# Fitting a nanobody to DNA-3-methyladenine glycosylase II

How can one binder satisfy a surface where acids and bases sit beside a greasy patch and a stretch of exposed backbone? Covering such a site strips water from its polar groups, which then need new partners. That is the problem posed by DNA-3-methyladenine glycosylase II, a DNA repair enzyme, here from Spirochaetales. All structures and binding outcomes below come from computation, not measurement.

Target sequence, possibly a single domain: MHEQAIQQLRNADPMLDHVIGKVGTLNYAPEQDGFAFLVQVIIGQMLSAKAADTIYARLVDKVDSSVTPAAVAMLEEDVLRSLGIARRKAQTILALAQEVIQDPKVLDELAFLDDRQCLASLCRYKGIGPWTAKMYLIFVLDRPDVLPLEDGAFLQAFRHLYGDVDIETRASLWKPYRSLAARHLYRFLDLGYCT

Starting nanobody: QVQLQESGGGLVQAGGSLRLSCAASGSIYSGSEEGWYRQAPGKEREFVAAINSRGSTSYADSVKGRFTISRDNAKNTVYLQMNSLKPEDTAVYYCAVFRPPPFRGSYWGQGTQVTVSS

Predicted structure:
Amino acid sequence: MHEQAIQQLRNADPMLDHVIGKVGTLNYAPEQDGFAFLVQVIIGQMLSAKAADTIYARLVDKVDSSVTPAAVAMLEEDVLRSLGIARRKAQTILALAQEVIQDPKVLDELAFLDDRQCLASLCRYKGIGPWTAKMYLIFVLDRPDVLPLEDGAFLQAFRHLYGDVDIETRASLWKPYRSLAARHLYRFLDLGYCT
Amino acid sequence: QVQLQESGGGLVQAGGSLRLSCAASGSIYSGSEEGWYRQAPGKEREFVAAINSRGSTSYADSVKGRFTISRDNAKNTVYLQMNSLKPEDTAVYYCAVFRPPPFRGSYWGQGTQVTVSS
Repeated sequence: MHEQAIQQLRNADPMLDHVIGKVGTLNYAPEQDGFAFLVQVIIGQMLSAKAADTIYARLVDKVDSSVTPAAVAMLEEDVLRSLGIARRKAQTILALAQEVIQDPKVLDELAFLDDRQCLASLCRYKGIGPWTAKMYLIFVLDRPDVLPLEDGAFLQAFRHLYGDVDIETRASLWKPYRSLAARHLYRFLDLGYCT
Repeated sequence: QVQLQESGGGLVQAGGSLRLSCAASGSIYSGSEEGWYRQAPGKEREFVAAINSRGSTSYADSVKGRFTISRDNAKNTVYLQMNSLKPEDTAVYYCAVFRPPPFRGSYWGQGTQVTVSS
């Protein structure tokens, strides 16, 4: 975890200083499997966490715990739908699997793009919008300065802490560590402080 | 769906030791962070210790050097070894599992009482 970045956030924003003090040290590791991460996020779009978990667990079981492009591409759309995956999500997942099979470095090459280019590249896939793309940048690529405005949990925590304050204006104080700031807001919400 | 069950709490004299266990039933995502929190009467709940899926640990300053968190993956159980206990460690201890991003959310045990007498 980035101790210097955390101290900069605490100095820049007294409310975030309070949040960091309540949350304590975050202890996380970046996601290692970008393809499996995208599949899981696509399945979870517009679903409760519980529903998303149930469906993803069925897919994991179907492919014998190895959610790879090859394993997923061998499944038919109807099989994915039988697991509870909506048709449009199934089509997106299969298209992504085929893309990675044809170009095995396509996701890895995103690491060489800046945030704007990464977002544009990911959003080219039908069924991947800004929310899904930003989750990938924050949690897979470990990009430090991504502001997840599209995320309902982020918005819920932000509004609880700052009320009607303009989000982009306030978040500018967090630069260049807006992802790390967002991670603390997520934990603050998960600890129950926003109820 | 994950259910958490704490055990190992009780009454102990200052300077003594206790080992808390948190057994999880159900599947825990590989990216989850697991931890211990405590709440003393009239105080807010506070962080104690955490362990991630790769075995990396963190501790609150107040317990460093005295408490050790560990995980037995085969038993799906997290432990908190508490040594050199002090009366100010008296609290209800809760275990928690925080889901990996982006899915977020948390699961909590019911808590176990630790009372340290002087």

Numbering runs sequentially along each chain, without an antibody scheme.

At the start, the binder's CDR3 lays Pro101, Pro102 and Phe103 across target Phe37, Gln40, Val41 and Phe139. Binder Glu33, Glu44, Arg99 and Arg104 form salt bridges with target Arg187, Lys22, Asp53 and Asp190, respectively. CDR2 follows the target loop around Asn27. Each variant mutates the running best, initially this nanobody, and is compared with it.

## I51L/R99I/S106D

Does I51L/R99I/S106D tend to improve or spoil predicted binding? It tends to spoil it. In CDR3, Ile99 cannot replace arginine's salt bridge to target Asp53. Asp106 loses serine's hydrogen bond to the backbone of target Asp190 and adds negative charge to a loop flanked by target acids. These losses probably matter more than CDR2 position 51, which only grazed the target.

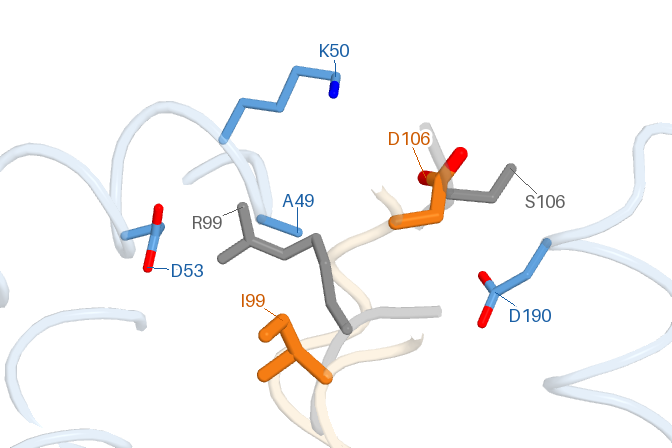
R99I and S106D near target Asp53 and Asp190, with old side chains gray, new ones orange and target residues blue. Here and below, any dashes link polar atoms that lie close in one sampled model; only those that persist from model to model count as bonds in the text.

## Y29F/S58D/F103Y

Is the nanobody a worse binder after Y29F/S58D/F103Y? Yes, it is predicted to bind worse. CDR1's Phe29 settles against target Asp53, and CDR3's Tyr103 adds a hydrogen bond to the backbone of target Gln40. However, CDR2's Asp58 nearly loses target Thr25, where serine rested, and binder Glu33 loses its bond to the backbone of target Asn27. Weaker loop contact may outweigh the gains.

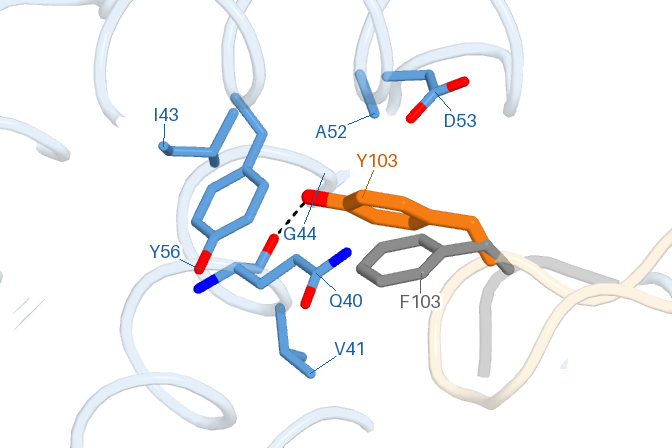
F103Y with target Gln40, Val41, Gly44 and Ala52.

## S56G/S58N/F103L

Does S56G/S58N/F103L undermine what the running best does well? No, it is predicted to build on it. CDR2's Asn58 hydrogen-bonds to both backbone and side chain of target Thr25, plausibly because an amide can donate and accept. Gly56 gives up a backbone bond to target Asn27, but neighbouring Thr57 makes one instead. Leu103 keeps target Gln40 while releasing Val41. No single mutation can claim the gain, and all three carry forward.

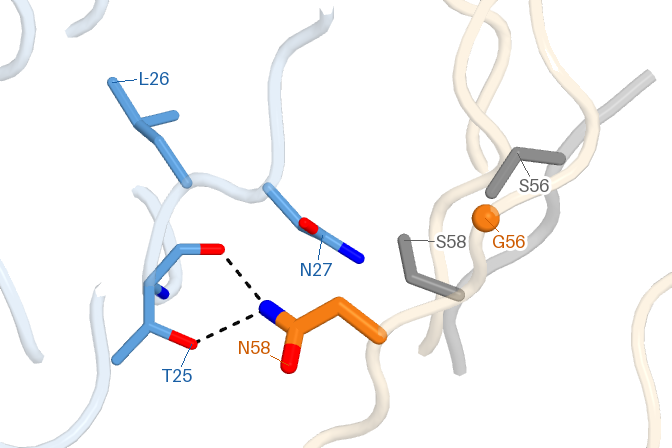
S58N and S56G beside target Thr25, Leu26 and Asn27.

## N52I/P101M/R104I

Which way does N52I/P101M/R104I shift predicted affinity? Sharply downward. In CDR3, Ile104 reaches target Ala153 and Tyr186 but forfeits the salt bridge to Asp190, while Met101 trades target Glu31 for Tyr186. CDR2's Ile52 touches target Asn27 without asparagine's bond to its backbone. The new nonpolar contacts apparently cannot repay the polar losses.

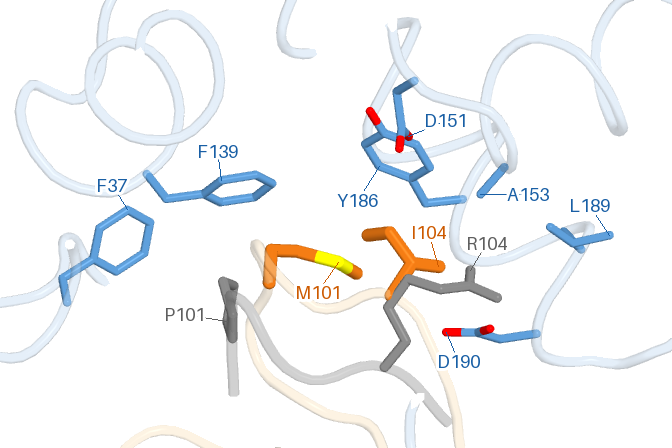
R104I and P101M among target Phe139, Ala153, Tyr186 and Asp190.

## F98P/L103Y/R104L

Does F98P/L103Y/R104L hurt binding? Yes, the predicted damage is large. Tyr103 hydrogen-bonds to the backbone of target Gln40 and Gly44, but the other CDR3 mutations remove contacts. Pro98 lacks phenylalanine's reach across target Arg187 and Leu191, and Leu104 meets target Ala153 instead of pairing with Asp190. Those losses could mask any benefit from tyrosine.

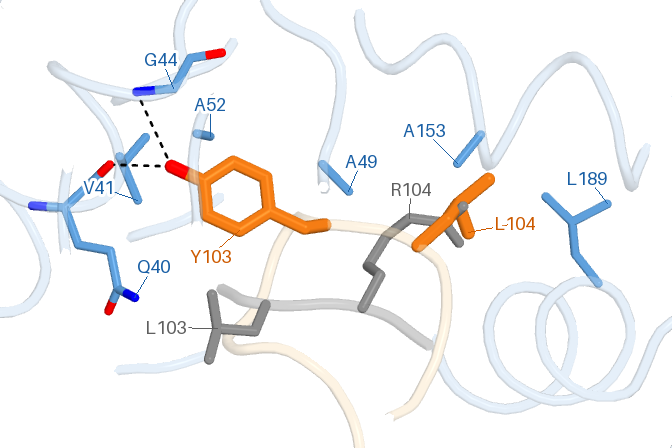
R104L and L103Y with target Gln40, Gly44, Ala52 and Ala153.

## N52F/R99K/P101I

Is N52F/R99K/P101I likely to improve or spoil binding? The prediction is that it spoils it. Lys99 preserves the salt bridge to target Asp53, and Ile101 adds contact with target Phe37. Phe52, though, leans on target Leu26 and Asn27 without bonding to the backbone, and binder Arg54 loses its bond to target Pro30. A loosened CDR2 is one explanation; losing proline's rigidity in CDR3 is another.

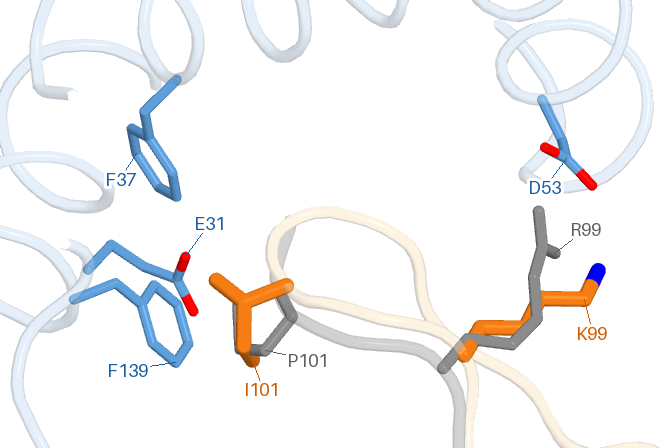
P101I and R99K near target Glu31, Phe37, Asp53 and Phe139.

## S53D/F98L/R99H

Does S53D/F98L/R99H leave a worse binder than the running best? Yes, modelled binding is weaker. Leu98 still covers target Arg187 and Leu191, and CDR2 position 53 goes from a glancing contact to none. His99, shorter than arginine and usually neutral, drops the salt bridge to target Asp53. Binder Tyr29 hydrogen-bonds to that acid instead, apparently without making up the difference.

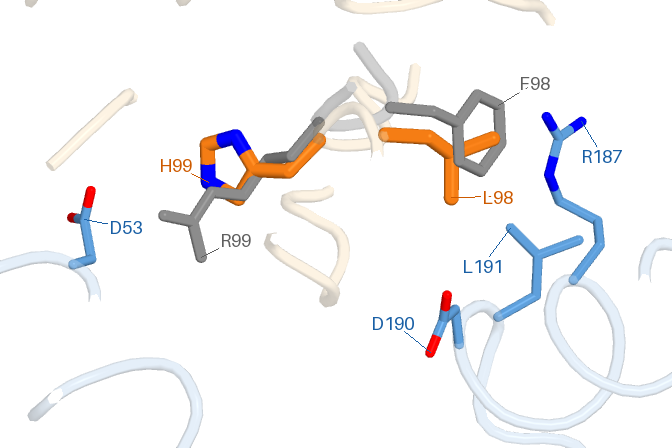
F98L and R99H with target Asp53, Arg187 and Leu191.

## T57Q/F98Y/G105F

Does T57Q/F98Y/G105F undermine the running best? No, predicted binding keeps pace. CDR2's Gln57 retains the bond to target Asn27, which uses the binder's backbone. Tyr98 exchanges contact with target Leu191 for a hydrogen bond to Asp190. Phe105 loses glycine's backbone bond to that same acid but meets target Ala49 and Asp53. The trades seem to cancel, and the running best stays.

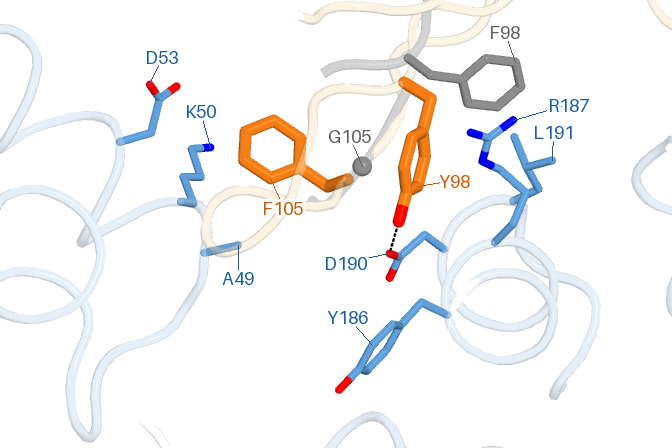
F98Y and G105F beside target Ala49, Asp53, Arg187 and Asp190.

## R54K/P101W

In which direction does R54K/P101W move affinity? Downward, by prediction. Lys54 keeps arginine's charge and its contact with target Ala29, but loses Gln32 and the bond to Pro30's backbone. Trp101 leaves target Glu31 and spreads over Phe37, Met135 and Phe139, while binder Thr57 lets go of target Asn27. More hydrophobic coverage does not appear to offset the weaker CDR2 hold.

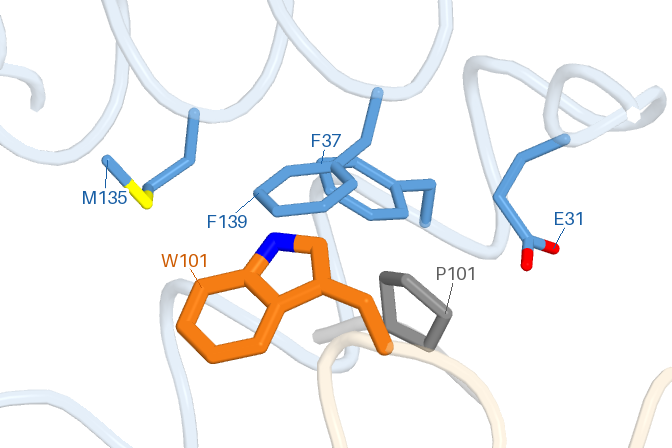
P101W with target Glu31, Phe37, Met135 and Phe139.

## G56L/F98P/S106N

Does G56L/F98P/S106N harm binding? Yes, predicted binding falls a long way. Leu56 gains contact with target Asn27, and Asn106 switches its hydrogen bond from target Asp190 to Arg187. Pro98 again scarcely reaches that arginine. The whole binder shifts, and its Glu33 loses the salt bridge to target Arg187. Both variants containing Pro98 fare badly, suggesting that proline poorly supports this part of CDR3.

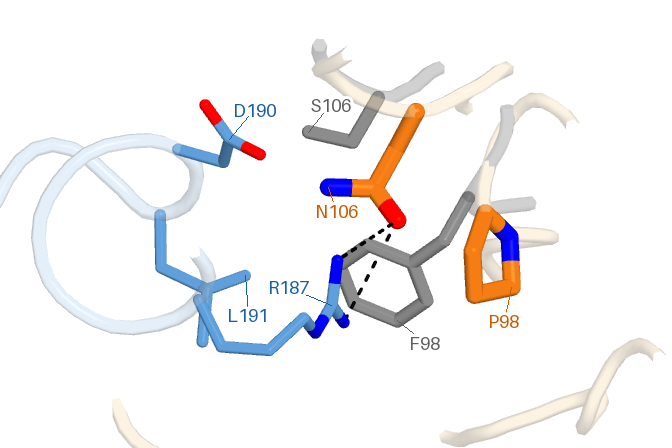
F98P and S106N near target Arg187, Asp190 and Leu191.

## F98R/R104E

Would F98R/R104E tend to improve or spoil binding? It is expected to spoil it badly. Glu104 replaces the positive partner of target Asp190 with a negative charge and hardly engages the target. Arg98 takes over the salt bridge, but sits close to the like charge of target Arg187 and gives up Leu191. Relocating the bridge seems a poor substitute when it brings repulsion.

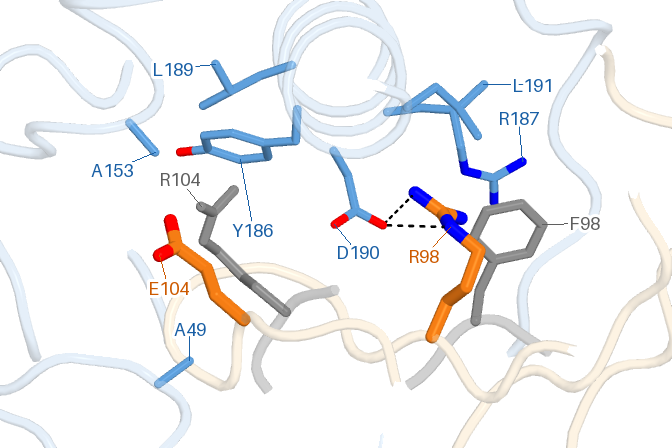
R104E and F98R with target Ala153, Arg187, Asp190 and Leu191.

## S53G/N58S/P101T

Is binding worse after S53G/N58S/P101T? Yes, it is predicted to be worse. Ser58 keeps the bond to the backbone of target Thr25 but loses the one to its side chain. Thr101 swaps target Glu31 for Tyr186, and Gly53 makes no lasting contact. Binder Gly105 also releases target Asp190, so the cost may be spread across CDR2 and CDR3.

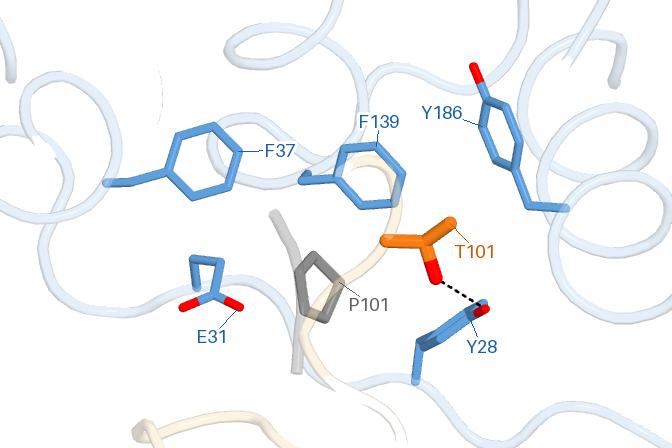
P101T near target Glu31, Phe139 and Tyr186.

## Y29K/E33D/S53R

Does Y29K/E33D/S53R undercut the running best? No, the prediction has it building on that design. Where serine merely brushed the target, Arg53 forms a salt bridge with target Glu31 and hydrogen-bonds to the backbone of Ala29 and Pro30. In CDR1, the shorter Asp33 still pairs with target Arg187, and Lys29 only skims target Gln40. Arginine's reach is a plausible cause, though it is not tested alone. All three carry forward.

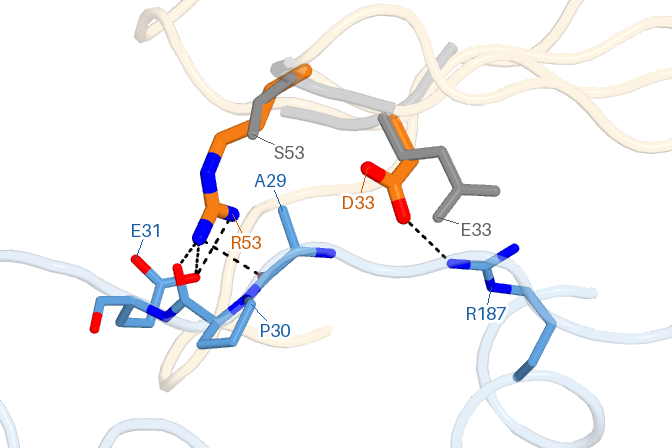
S53R and E33D with target Ala29, Pro30, Glu31 and Arg187.

## N52L/R54L/P101I

Where does N52L/R54L/P101I send predicted affinity? Far downward. Leu52 cannot reproduce asparagine's bond to the backbone of target Asn27. Leu54 trades target Gln32 for Tyr28, and Ile101 keeps target Phe139 but loses Glu31. Binder Arg53 and Thr57 also shed hydrogen bonds, suggesting that greasy replacements unsettle the surrounding polar network.

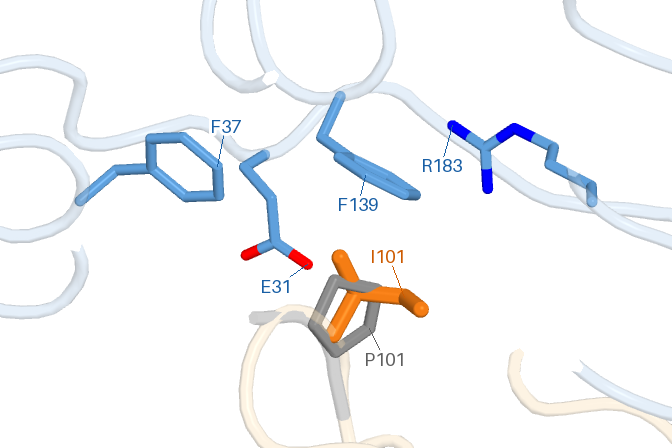
P101I beside target Glu31, Phe37 and Phe139.

## I28T/G31I/E34T

Does I28T/G31I/E34T hurt binding? No, it is predicted to help. None of these CDR1 positions holds a sustained contact with the target before or after, and some contacts elsewhere disappear. The contacts therefore do not explain the gain, though altered loop shape or charge might. These mutations join the running best.

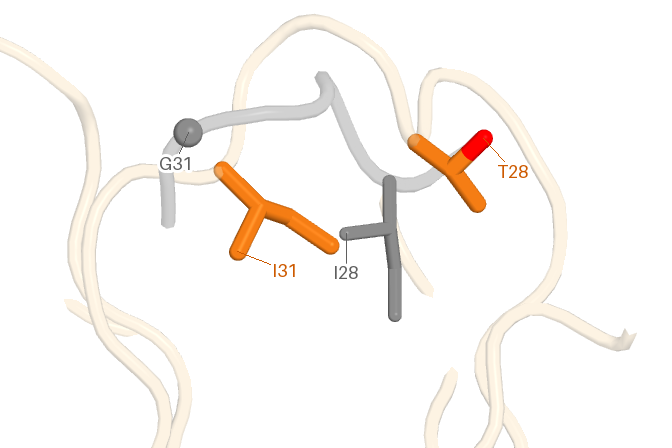
I28T and G31I, with no target residue near enough to draw.

## F98H/L103Y

Does F98H/L103Y tend to improve or spoil modelled binding? It tends to improve it. His98 keeps a ring against target Arg187 and Leu191 and adds a hydrogen bond to the arginine. Tyr103 replaces leucine's faint contacts, lying against target Gln40, Ala52, Asp53 and Tyr56 and bonding to Gln40's backbone. Both carry forward, although binder Arg53 loses its salt bridge. Tyr103 also appears in two weaker variants, so its value may depend on the mutations accompanying it.

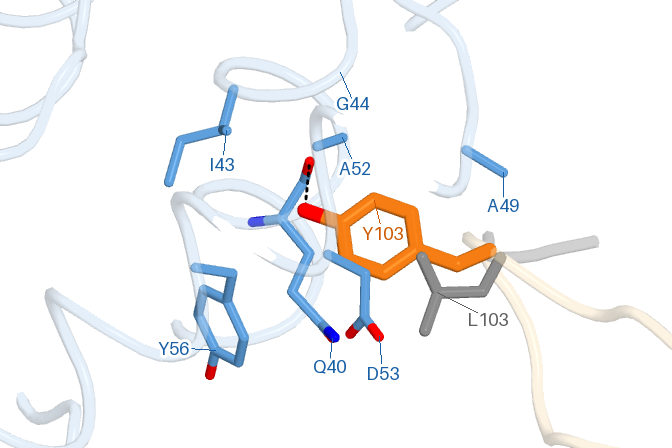
L103Y among target Gln40, Ala52, Asp53 and Tyr56.

## D33K/N52Y/Y103R

Is the nanobody a worse binder after D33K/N52Y/Y103R? Yes, far worse in the prediction, and it docks differently. Lys33 reverses the charge that paired with target Arg187 and loses contact. Tyr52 abandons target Asn27 for Val60, while Arg103 leaves target Gln40 for a salt bridge with Asp151. Removing several anchors together probably makes the old arrangement untenable.

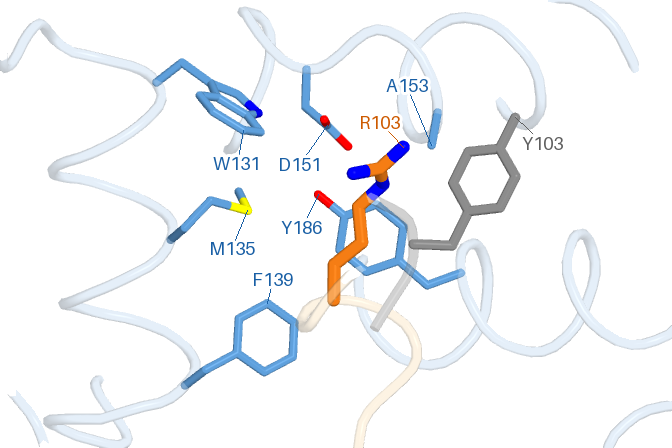
Y103R near target Phe139, Asp151 and Tyr186, with the old binder laid onto the new pose.

## N58L/R99K/R104Y

Does N58L/R99K/R104Y undermine the running best? Yes, predicted binding suffers heavily. Lys99 again holds target Asp53, but Leu58 lies along the target loop without bonding to Thr25. Tyr104 rests against target Phe139 and Tyr186 and loses the salt bridge to Asp190. Binder Gly105 and Ser106 hydrogen-bond to that acid instead, apparently an inadequate replacement for a positive charge.

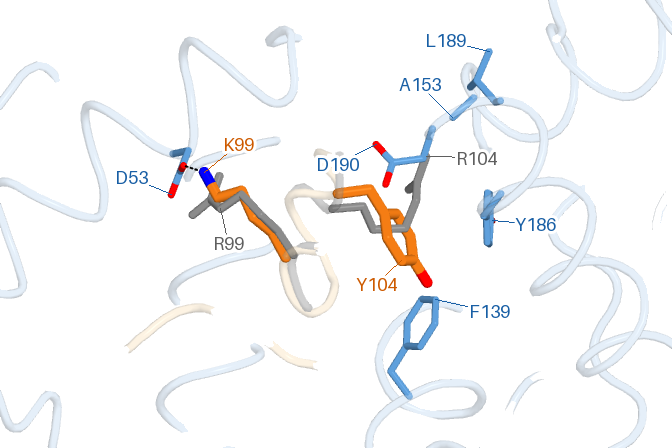
R104Y and R99K with target Asp53, Phe139, Tyr186 and Asp190.

## What this target wants

The best design overall is the variant produced by F98H/L103Y. It has a confidently modelled interface and is predicted to bind far better than the start, from which it differs by I28T/Y29K/G31I/E33D/E34T/S53R/S56G/S58N/F98H/F103Y.

Final nanobody: QVQLQESGGGLVQAGGSLRLSCAASGSTKSISDTGWYRQAPGKEREFVAAINRRGGTNYADSVKGRFTISRDNAKNTVYLQMNSLKPEDTAVYYCAVHRPPPYRGSYWGQGTQVTVSS

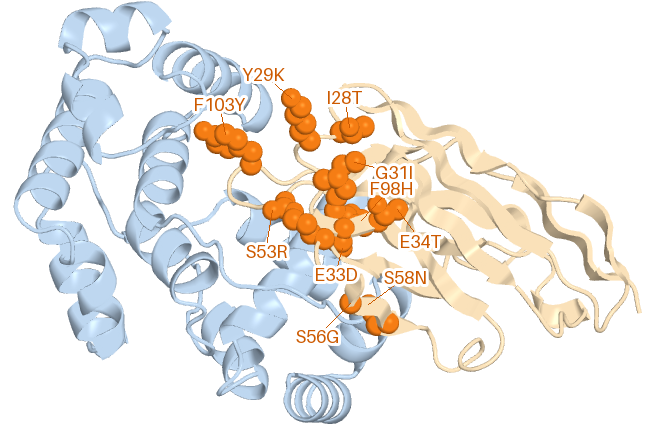
The final complex, with the target pale blue, the binder pale orange and side chains that differ from the start as orange spheres.

The predictions favor matched charges, with the caution that mutations are always tested in groups. Binder Arg104 pairs with target Asp190, and every variant replacing it fares far worse. Binder Arg99 pairs with target Asp53; lysine preserves that bridge but appears only in weaker variants. An acid at binder position 33 faces target Arg187, and framework Glu44 meets target Lys22.

Along the target loop, the predictions favor small amides: binder Asn52 for target Asn27 and binder Asn58 for target Thr25. Arginines at binder positions 53 and 54 accompany them, though Arg53's contacts do not persist.

At the hydrophobic patch, the favored CDR3 keeps Pro101 and Pro102 against target Phe37, Val41 and Phe139. Rings that can also hydrogen-bond flank them, His98 at target Arg187 and Tyr103 at target Gln40. Framework Tyr37, Phe47 and Trp108 cover target Val23 and Leu191.

The predictions disfavor hydrophobic replacements at binder positions 52, 58 and 104, charge reversal at 33 or 104, proline or arginine at 98, and every tested substitute for Pro101. Extra nonpolar contact is not favored here when it costs a polar anchor.